# Changing a nanobody against a RelE/ParE family toxin

The target is a bacterial RelE/ParE family toxin from a type II toxin-antitoxin system.

Target sequence: MSYEAYLTETFQKSIKILKKKFRRVKDDLFSIIQVLEEDPTIGDPIPGWNKEIWKVRASSSDVKKGKRGGFRLIYFWKSEEFRVYLLAAYFKGDKTDITKRDIEKLLKKLNQELE

Starting nanobody, numbered sequentially along the chain: EVQLVESGGGLVQPGGSLRLSCAASGRTSSINSMAWYRQAPGKGRELVAGIVAGLFTNYADSVKGRFTISRDNAKNTLYLQMNSLRPEDTAVYYCAAGRGNSWAILRGNSESIAYWGQGTLVTVSS

A model of the two together, with the target as the first chain:
């Protein structure tokens, strides 16, 4: 089964921010987005969202060898739907994870975009 | 309705350069996925380069490093800079636009194309 990734406005903004620090972020995310179109279940569902909000990891080629961190791509996907909505990308070190409030804001923006 | 009009094709010697332009007009506010396709005589249309949201691009292997896709959103114009042209680049080049912000245009999925231009001929010959 083939799926279709959709680059939401919030995702686009997050890439523009990441580009300022991570020159190769577009290349680093390219292949994972392609894989999501083949199988959206390669990520992990974020607890508390009825398996509709997902997180997948991607390595950063701009991170020096031996340093921690990588990208996280947050997406909205319902089982049996063909569209995979890319909601945000961020760089995660050892400390910070996406919050419930962050996800609520992303979904509110998504709903406004799709109106 | 969106209309796409290509220009910049012509006859060029091997090793030469051309810059193709595609002017989009009509209801262009929803156009965020665009591509260049080409069709050589006796062959199907193939993706040359695609761009989504001005952020992600992809190129056919045969043109990587020689061709550059770009878009001027203020002018609603898509460009293809073609350098180091070879005889096998001879084809009719088509501007294409998809709906919305879909990744599909980067995969060369012609079913994702909502609008096609009329084409501009590029001939690379001595």
């Amino acid at each position: 089964m083939s799926y279709e990734a959709y680059l939401t406005e919030t995702f686009q903004k997050s890439i523009k921010i990441l580009k300022k620090k991570f020159r190769r972020v577009k290349d680093d995310l390219f292949s994972i987005i392609q894989v999501l179109e083949e199988d959206p279940t390669i990520g992990d569902p974020i607890p508390g969202w009825n398996k509709e909000i997902w997180k997948v990891r991607a390595s950063s080629s701009d991170v020096k060898k031996g340093k921690r961190g990588g990208f996280r791509l947050i997406y909205f996907w319902k089982s049996e739907e063909f569209r995979v909505y890319l909601l945000a990308a961020y760089f995660k070190g050892d400390k910070t994870d996406i919050t419930k409030r962050d996800i609520e804001k992303l979904l509110k923006k998504l709903n406004q975009e799709l109106e | 309705e969106v209309q796409l009009v290509e220009s910049g094709g012509g006859l060029v010697q091997p090793g030469g350069s051309l810059r193709l332009s595609c002017a989009a007009s009509g209801r262009t506010s929803s156009i965020n996925s665009m591509a260049w396709y080409r069709q050589a005589p006796g062959k199907g249309r193939e993706l040359v380069a695609g761009i989504v949201a001005g952020l992600f691009t992809n190129y056919a292997d045969s043109v990587k490093g020689r061709f550059t896709i770009s878009r001027d959103n203020a002018k609603n114009t898509l460009y293809l800079q073609m350098n180091s042209l070879r005889p096998e680049d001879t084809a009719v080049y088509y501007c294409a636009a998809g709906r919305g912000n879909s990744w599909a245009i980067l995969r060369g999925n012609s079913e994702s194309i909502a609008y096609w231009g009329q084409g501009t001929l590029v001939t690379v010959s001595s």

Every structure and binding outcome described here is computed rather than measured.

## Mutant 1

The binder's isoleucine 31 changes to threonine, tryptophan 103 to phenylalanine and arginine 107 to threonine. Ile31, in CDR1, has no lasting contact. In CDR3, Trp103 rests against target Ala5, Leu7, Phe30, Ile33, Gln34 and Glu37, and Arg107 forms a salt bridge with that glutamate. Could these changes cost the binder some of its grip?

No, the predicted grip tightens, and this mutant becomes the incumbent, the design that subsequent changes build on. Phe103 loses target Glu37 and a hydrogen bond to Gln34, Thr107 meets Gln34, and binder Arg99 gains a salt bridge to target Glu4. No single change can be credited from this comparison.

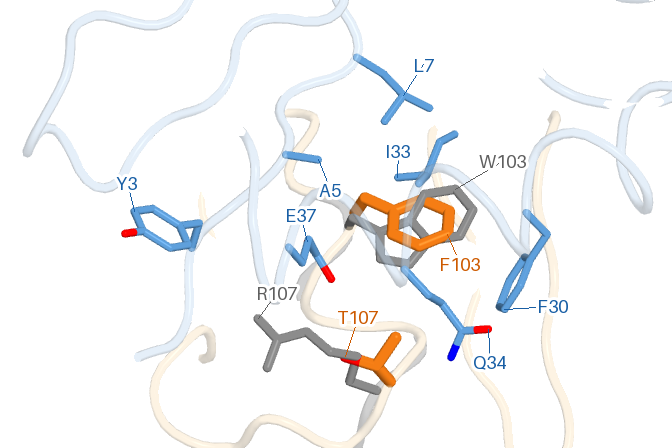
Tryptophan 103 to phenylalanine and arginine 107 to threonine, with old side chains gray, new ones orange, and target residues including Phe30, Gln34 and Glu37 blue. Dashes in these pictures mark polar contacts in a single prediction; the description keeps to bonds found in a majority of the models.

## Mutant 2

Phe103 lies against target Ala5, Leu7, Phe30, Ile33 and Gln34, and Thr107 against Gln34. Does reverting phenylalanine 103 to tryptophan and threonine 107 to arginine weaken binding?

No, it strengthens predicted binding, giving a new incumbent. Trp103 regains its hydrogen bond to target Gln34, while Arg107 bonds to that residue's backbone and pairs with Glu37. These polar links plausibly explain the gain. Only Thr31 now differs from the start, so it evidently helps, though no contact explains why.

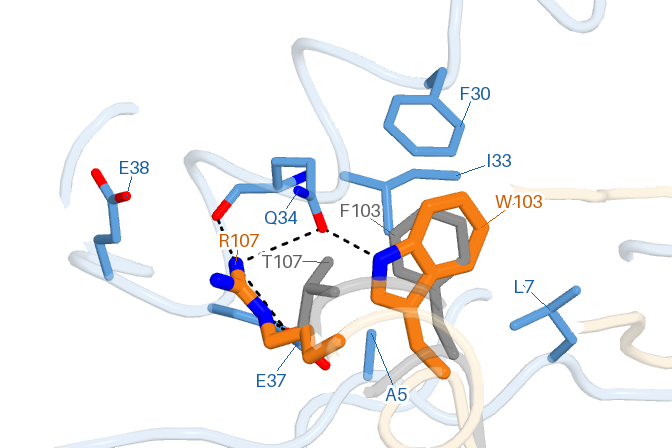
Phenylalanine 103 to tryptophan and threonine 107 to arginine, near target Gln34 and Glu37.

## Mutant 3

Trp103 spans the target's strand and helix, while Leu106 grazes target Phe30. Is the interaction likely to be reinforced by changing tryptophan 103 to methionine and leucine 106 to tyrosine?

No, it is predicted to be severely undermined. Tyr106 settles against target Phe30, but Met103 loses Gln34 and Glu37. A flexible chain probably replaces the broad indole ring poorly, although the tyrosine may share the blame.

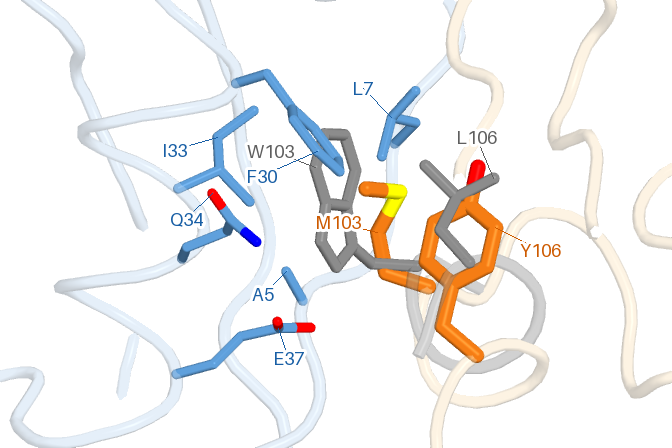
Tryptophan 103 to methionine and leucine 106 to tyrosine, near target Phe30, Ile33 and Gln34.

## Mutant 4

Valine 52 changes to threonine, asparagine 101 to arginine and leucine 106 to aspartate. Val52 touches target Leu7, Asn101 touches Tyr6 and pairs backbones with Leu7, and Leu106 skims Phe30. In which direction does binding move, if at all?

Sharply downward in the prediction, with no reliable placement of the binder. Adding polarity and charge beside hydrophobic target residues may be responsible.

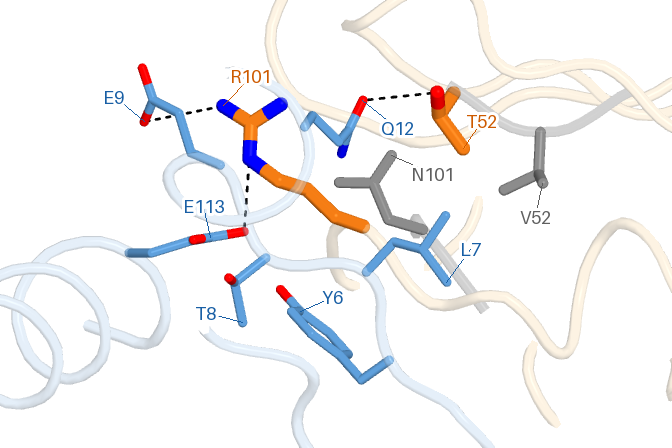
Asparagine 101 to arginine and valine 52 to threonine, with target Tyr6, Leu7 and Gln12.

## Mutant 5

Phe56 nestles among target Leu7, Phe11, Lys26 and Ile33, Asn101 lies along Tyr6 and Leu7, and Ser102 hydrogen-bonds to Glu4. Does changing phenylalanine 56 to tyrosine, asparagine 101 to methionine and serine 102 to histidine reduce binding?

Yes, it greatly reduces predicted binding. The modelled complex is too uncertain to show which change matters.

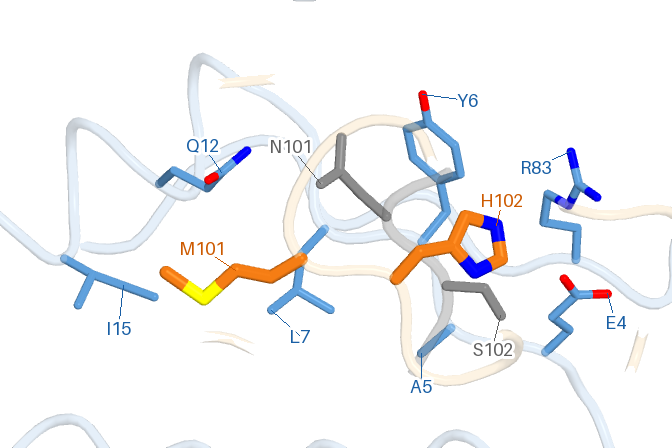
Asparagine 101 to methionine and serine 102 to histidine, with target Glu4, Tyr6 and Leu7.

## Mutant 6

Asn101 pairs with target Leu7, while Trp103 and Arg107 hold Gln34 and Glu37. Is changing asparagine 101 to glutamate, tryptophan 103 to phenylalanine and arginine 107 to serine likely to hurt the interaction?

Yes, it is expected to hurt. Glu101 keeps the backbone pairing and hydrogen-bonds to target Gln12, but the hydrogen bonds to Gln34 and the salt bridge to Glu37 disappear. As mutant 2 suggests, those links seem worth keeping.

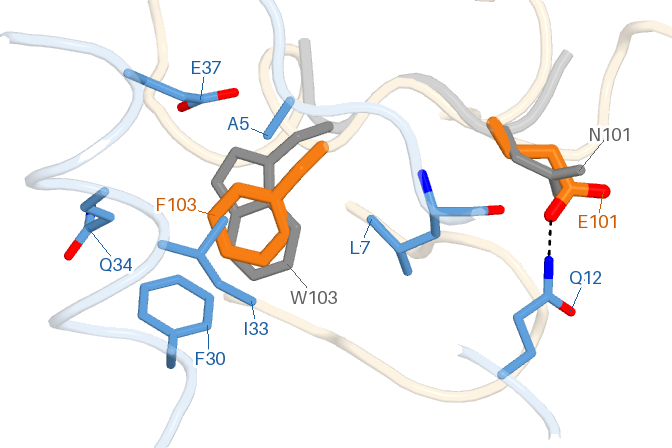
Tryptophan 103 to phenylalanine and asparagine 101 to glutamate, near target Leu7, Gln12 and Gln34.

## Mutant 7

In CDR2, Ala53 touches target Gln12, and Leu55 touches Gln12, Ile15 and Lys16. Asn101 follows the target's strand. Could changing alanine 53 to aspartate, leucine 55 to histidine and asparagine 101 to glutamine cost some grip?

Yes, the computed grip loosens greatly, and no dependable binding arrangement emerges. Replacing nonpolar contact residues with polar ones may contribute.

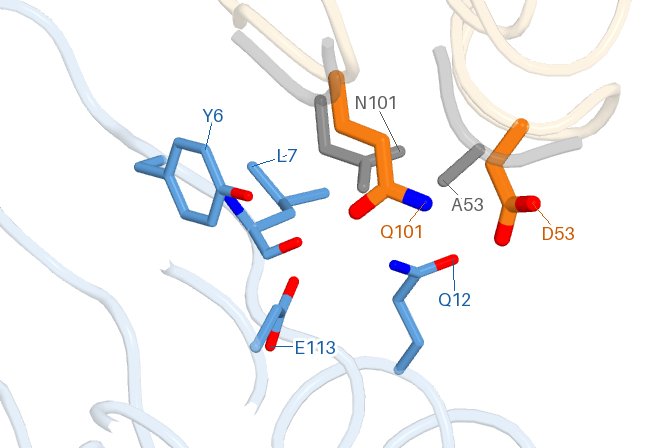
Asparagine 101 to glutamine and alanine 53 to aspartate, with target Tyr6, Leu7 and Gln12.

## Mutant 8

Leucine 55 changes to isoleucine, alanine 104 to serine and arginine 107 to threonine. Leu55 covers target Gln12, Ile15 and Lys16, Ala104 brushes Glu37, and Arg107 pairs with that glutamate. Which way, if any, does binding shift?

Downward: predicted binding deteriorates badly. Ile55 loses target Ile15 and Lys16, while Ser104 and Thr107 make only glancing contacts. Thinner packing and the missing salt bridge may add up.

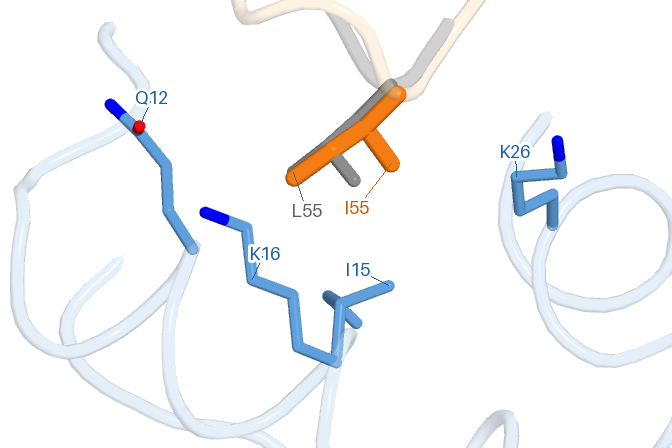
Leucine 55 to isoleucine, near target Gln12, Ile15, Lys16 and Lys26.

## Mutant 9

Asn58 leans on target Phe30, while Asn101 and Trp103 pair with the backbone of target Leu7 and Ala5. Does changing asparagine 58 to leucine, asparagine 101 to leucine and tryptophan 103 to valine reduce binding?

Yes, predicted binding falls steeply, and the binder's position becomes uncertain. Valine is probably too small to replace tryptophan, but its effect is not isolated.

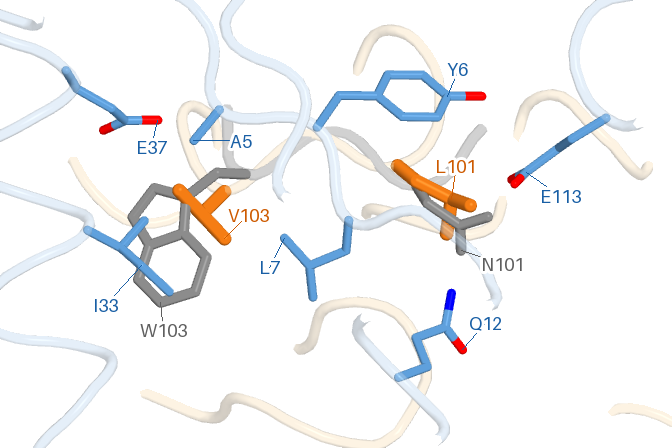
Tryptophan 103 to valine and asparagine 101 to leucine, with target Ala5, Leu7 and Ile33.

## Mutant 10

Trp103 covers target Leu7, Phe30 and Ile33 and hydrogen-bonds to Gln34. Is changing tryptophan 103 to histidine alone likely to hurt the interaction?

Yes, it is predicted to hurt greatly, leaving no trustworthy model of the complex. Histidine can also donate a hydrogen bond, so the loss suggests that tryptophan's large hydrophobic surface matters.

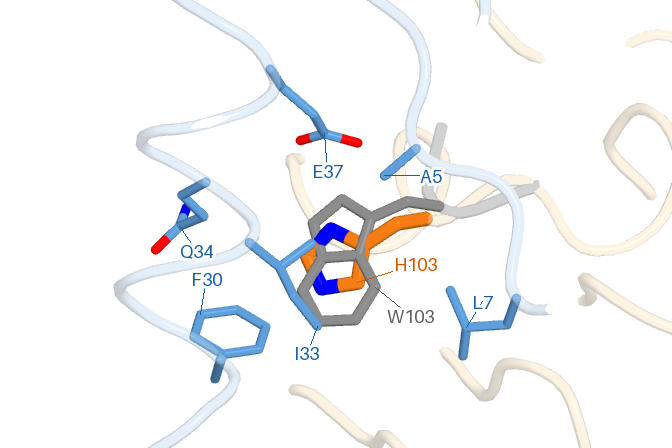
Tryptophan 103 to histidine, with target Leu7, Phe30, Ile33 and Gln34.

## Mutant 11

Leu55 reaches target Ile15 and Lys16, and Trp103 bonds to Gln34. Could changing leucine 55 to isoleucine and tryptophan 103 to phenylalanine cost the binder some grip?

Yes, the modelled grip loosens markedly. Ile55 trades target Lys16 for packing against Lys26. Phe103 keeps the hydrophobic patch but loses Gln34, as does Arg107. Weaker anchoring to that helix is a plausible cause.

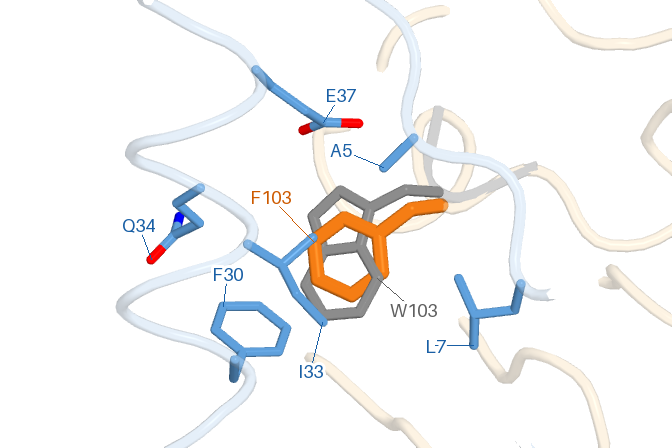
Tryptophan 103 to phenylalanine, near target Phe30, Gln34 and Glu37.

## Mutant 12

The binder's Ser33 has no stable contact, Leu55 reaches target Lys16, and Trp103 bonds to Gln34. Does changing serine 33 to alanine, leucine 55 to isoleucine and tryptophan 103 to phenylalanine weaken binding?

Yes, predicted binding is far weaker than the incumbent's. Ala33 makes no lasting contact either, and the hydrogen bonds to target Gln34 vanish again, so the alanine appears to offer no rescue.

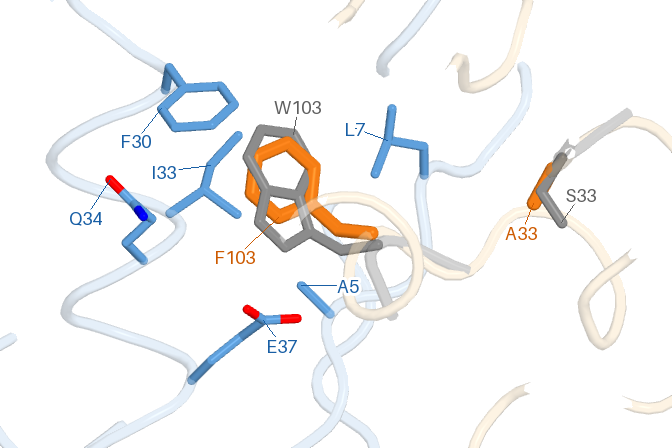
Tryptophan 103 to phenylalanine and serine 33 to alanine, with target Leu7, Phe30 and Gln34.

## Mutant 13

Asn58 touches target Phe30, and Asn101 touches Tyr6 and Leu7. Is the interaction likely to be reinforced by changing asparagine 58 to valine and asparagine 101 to methionine?

No, it is predicted to be heavily undermined, with no convincing placement of the binder. At least one asparagine seems important, even beside aromatic neighbours that might appear to suit a hydrophobic replacement.

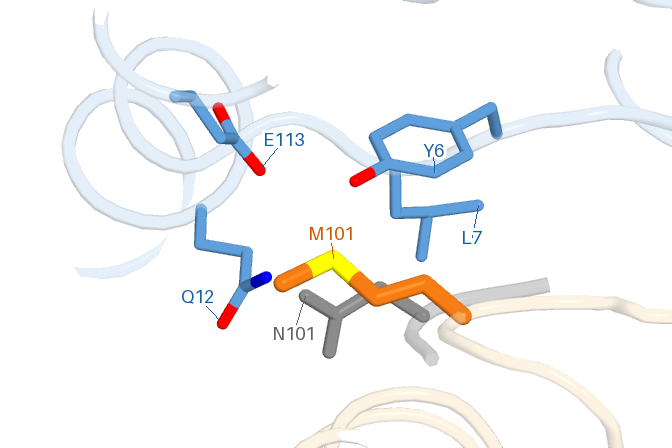
Asparagine 101 to methionine, with target Tyr6, Leu7 and Gln12.

## Mutant 14

Gly100, in CDR3, has no persistent target contact. With glycine 100 changed to arginine, in which direction does binding move, if at all?

Upward: predicted binding improves, and Arg100 joins Thr31 in the incumbent. It only grazes target Tyr6, but Asn101 gains a hydrogen bond to that tyrosine. Binder Arg99 forms a salt bridge with target Glu4, despite nearing the like-charged Arg83. Replacing a flexible glycine may steady the loop and position its neighbours.

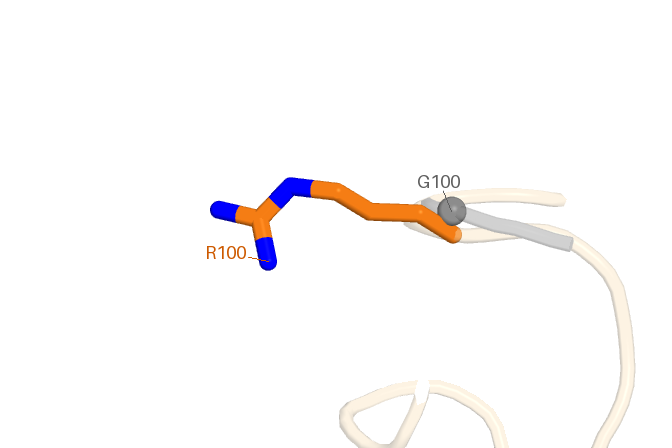
Glycine 100 to arginine, with no target residue close enough to be drawn.

## Mutant 15

Phe56 now sits among target Leu7, Phe11, Ile15, Lys26 and Ile33, and Asn58 against Phe30. Does changing phenylalanine 56 to tyrosine and asparagine 58 to tyrosine reduce binding?

Yes, computed binding drops greatly. Tyr58 still meets target Phe30, but Tyr56 touches only Lys26 and Phe30. The hydrophobic pocket probably tolerates a hydroxyl poorly, though extra bulk at 58 could also displace the loop.

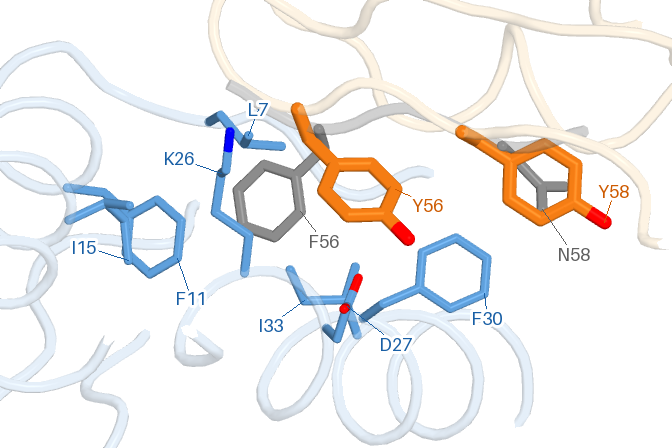
Phenylalanine 56 to tyrosine and asparagine 58 to tyrosine, with target Phe11, Lys26 and Phe30.

## Mutant 16

Leu55 covers target Gln12, Ile15 and Lys16, Arg100 skims Tyr6, and Ser102 bonds to Glu4. Is changing leucine 55 to threonine, arginine 100 to lysine and serine 102 to leucine likely to hurt?

Yes, the predicted harm is large. Thr55 shifts to target Lys19 and Lys26. Lys100 and Leu102 rest against Tyr6, but target Glu4 loses its hydrogen bond and its salt bridge to binder Arg99. The new contacts apparently cannot compensate.

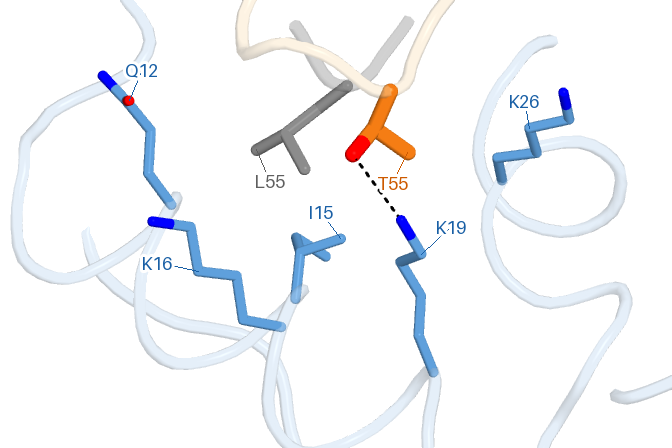
Leucine 55 to threonine, near target Ile15, Lys19 and Lys26.

## Mutant 17

Leu55 touches target Gln12, Ile15 and Lys16, and its backbone bonds to Lys26. Could changing leucine 55 to isoleucine alone cost some grip?

No, the predicted grip stays about as before, and the incumbent stands. Ile55 loses target Lys16 but keeps Gln12, Ile15 and the Lys26 bond. The losses in mutants 8, 11 and 12 therefore probably involve the accompanying changes, although those mutants also lack Arg100.

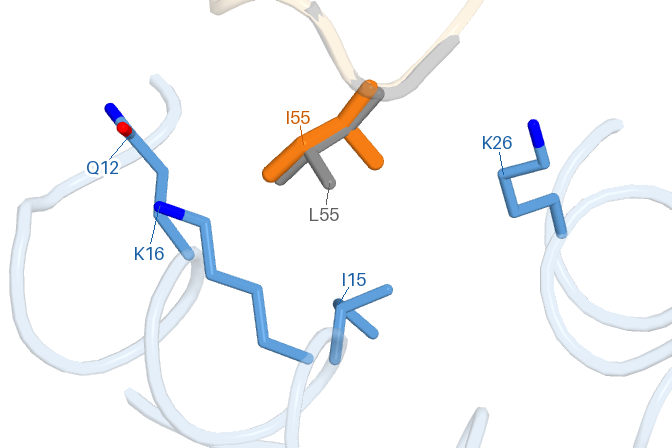
Leucine 55 to isoleucine, beside target Gln12, Ile15, Lys16 and Lys26.

## What this target wants

The best design carries isoleucine 31 to threonine and glycine 100 to arginine. It is predicted to bind far better than the start, with a confidently modelled interface.

Final sequence: EVQLVESGGGLVQPGGSLRLSCAASGRTSSTNSMAWYRQAPGKGRELVAGIVAGLFTNYADSVKGRFTISRDNAKNTLYLQMNSLRPEDTAVYYCAAGRRNSWAILRGNSESIAYWGQGTLVTVSS

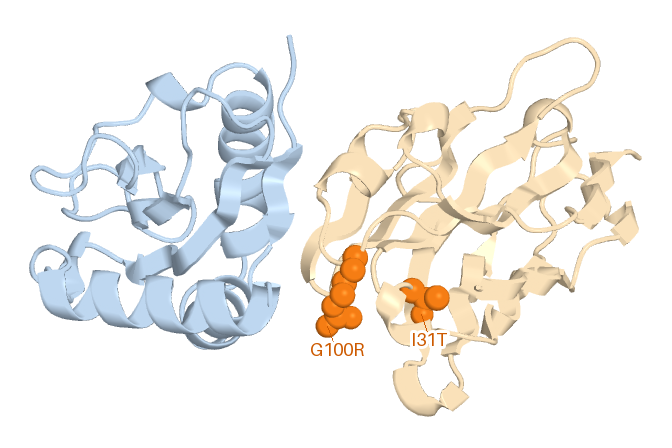
The final complex, with the target pale blue, the binder pale orange and side chains that differ from the start as orange spheres.

The predictions favor a CDR3 that pairs with the target's strand through the backbones of residues 101 and 103. They favor tryptophan at 103, covering target Leu7, Phe30 and Ile33 while bonding to Gln34. Polar partners surround it: Arg107 for target Glu37, Arg99 and Ser102 for Glu4, and Asn101 for Tyr6 and Gln12. In CDR2, they favor phenylalanine at 56 in the hydrophobic pocket and leucine or isoleucine at 55, supported by Val52, Ala53 and Asn58. Thr31 and Arg100 show that residues with little direct contact can also help.

The predictions argue most clearly against shrinking Trp103. They also discourage adding polarity at 55 or 56 and replacing Asn58, Asn101, Ser102 or Arg107, though that evidence comes only from combined changes.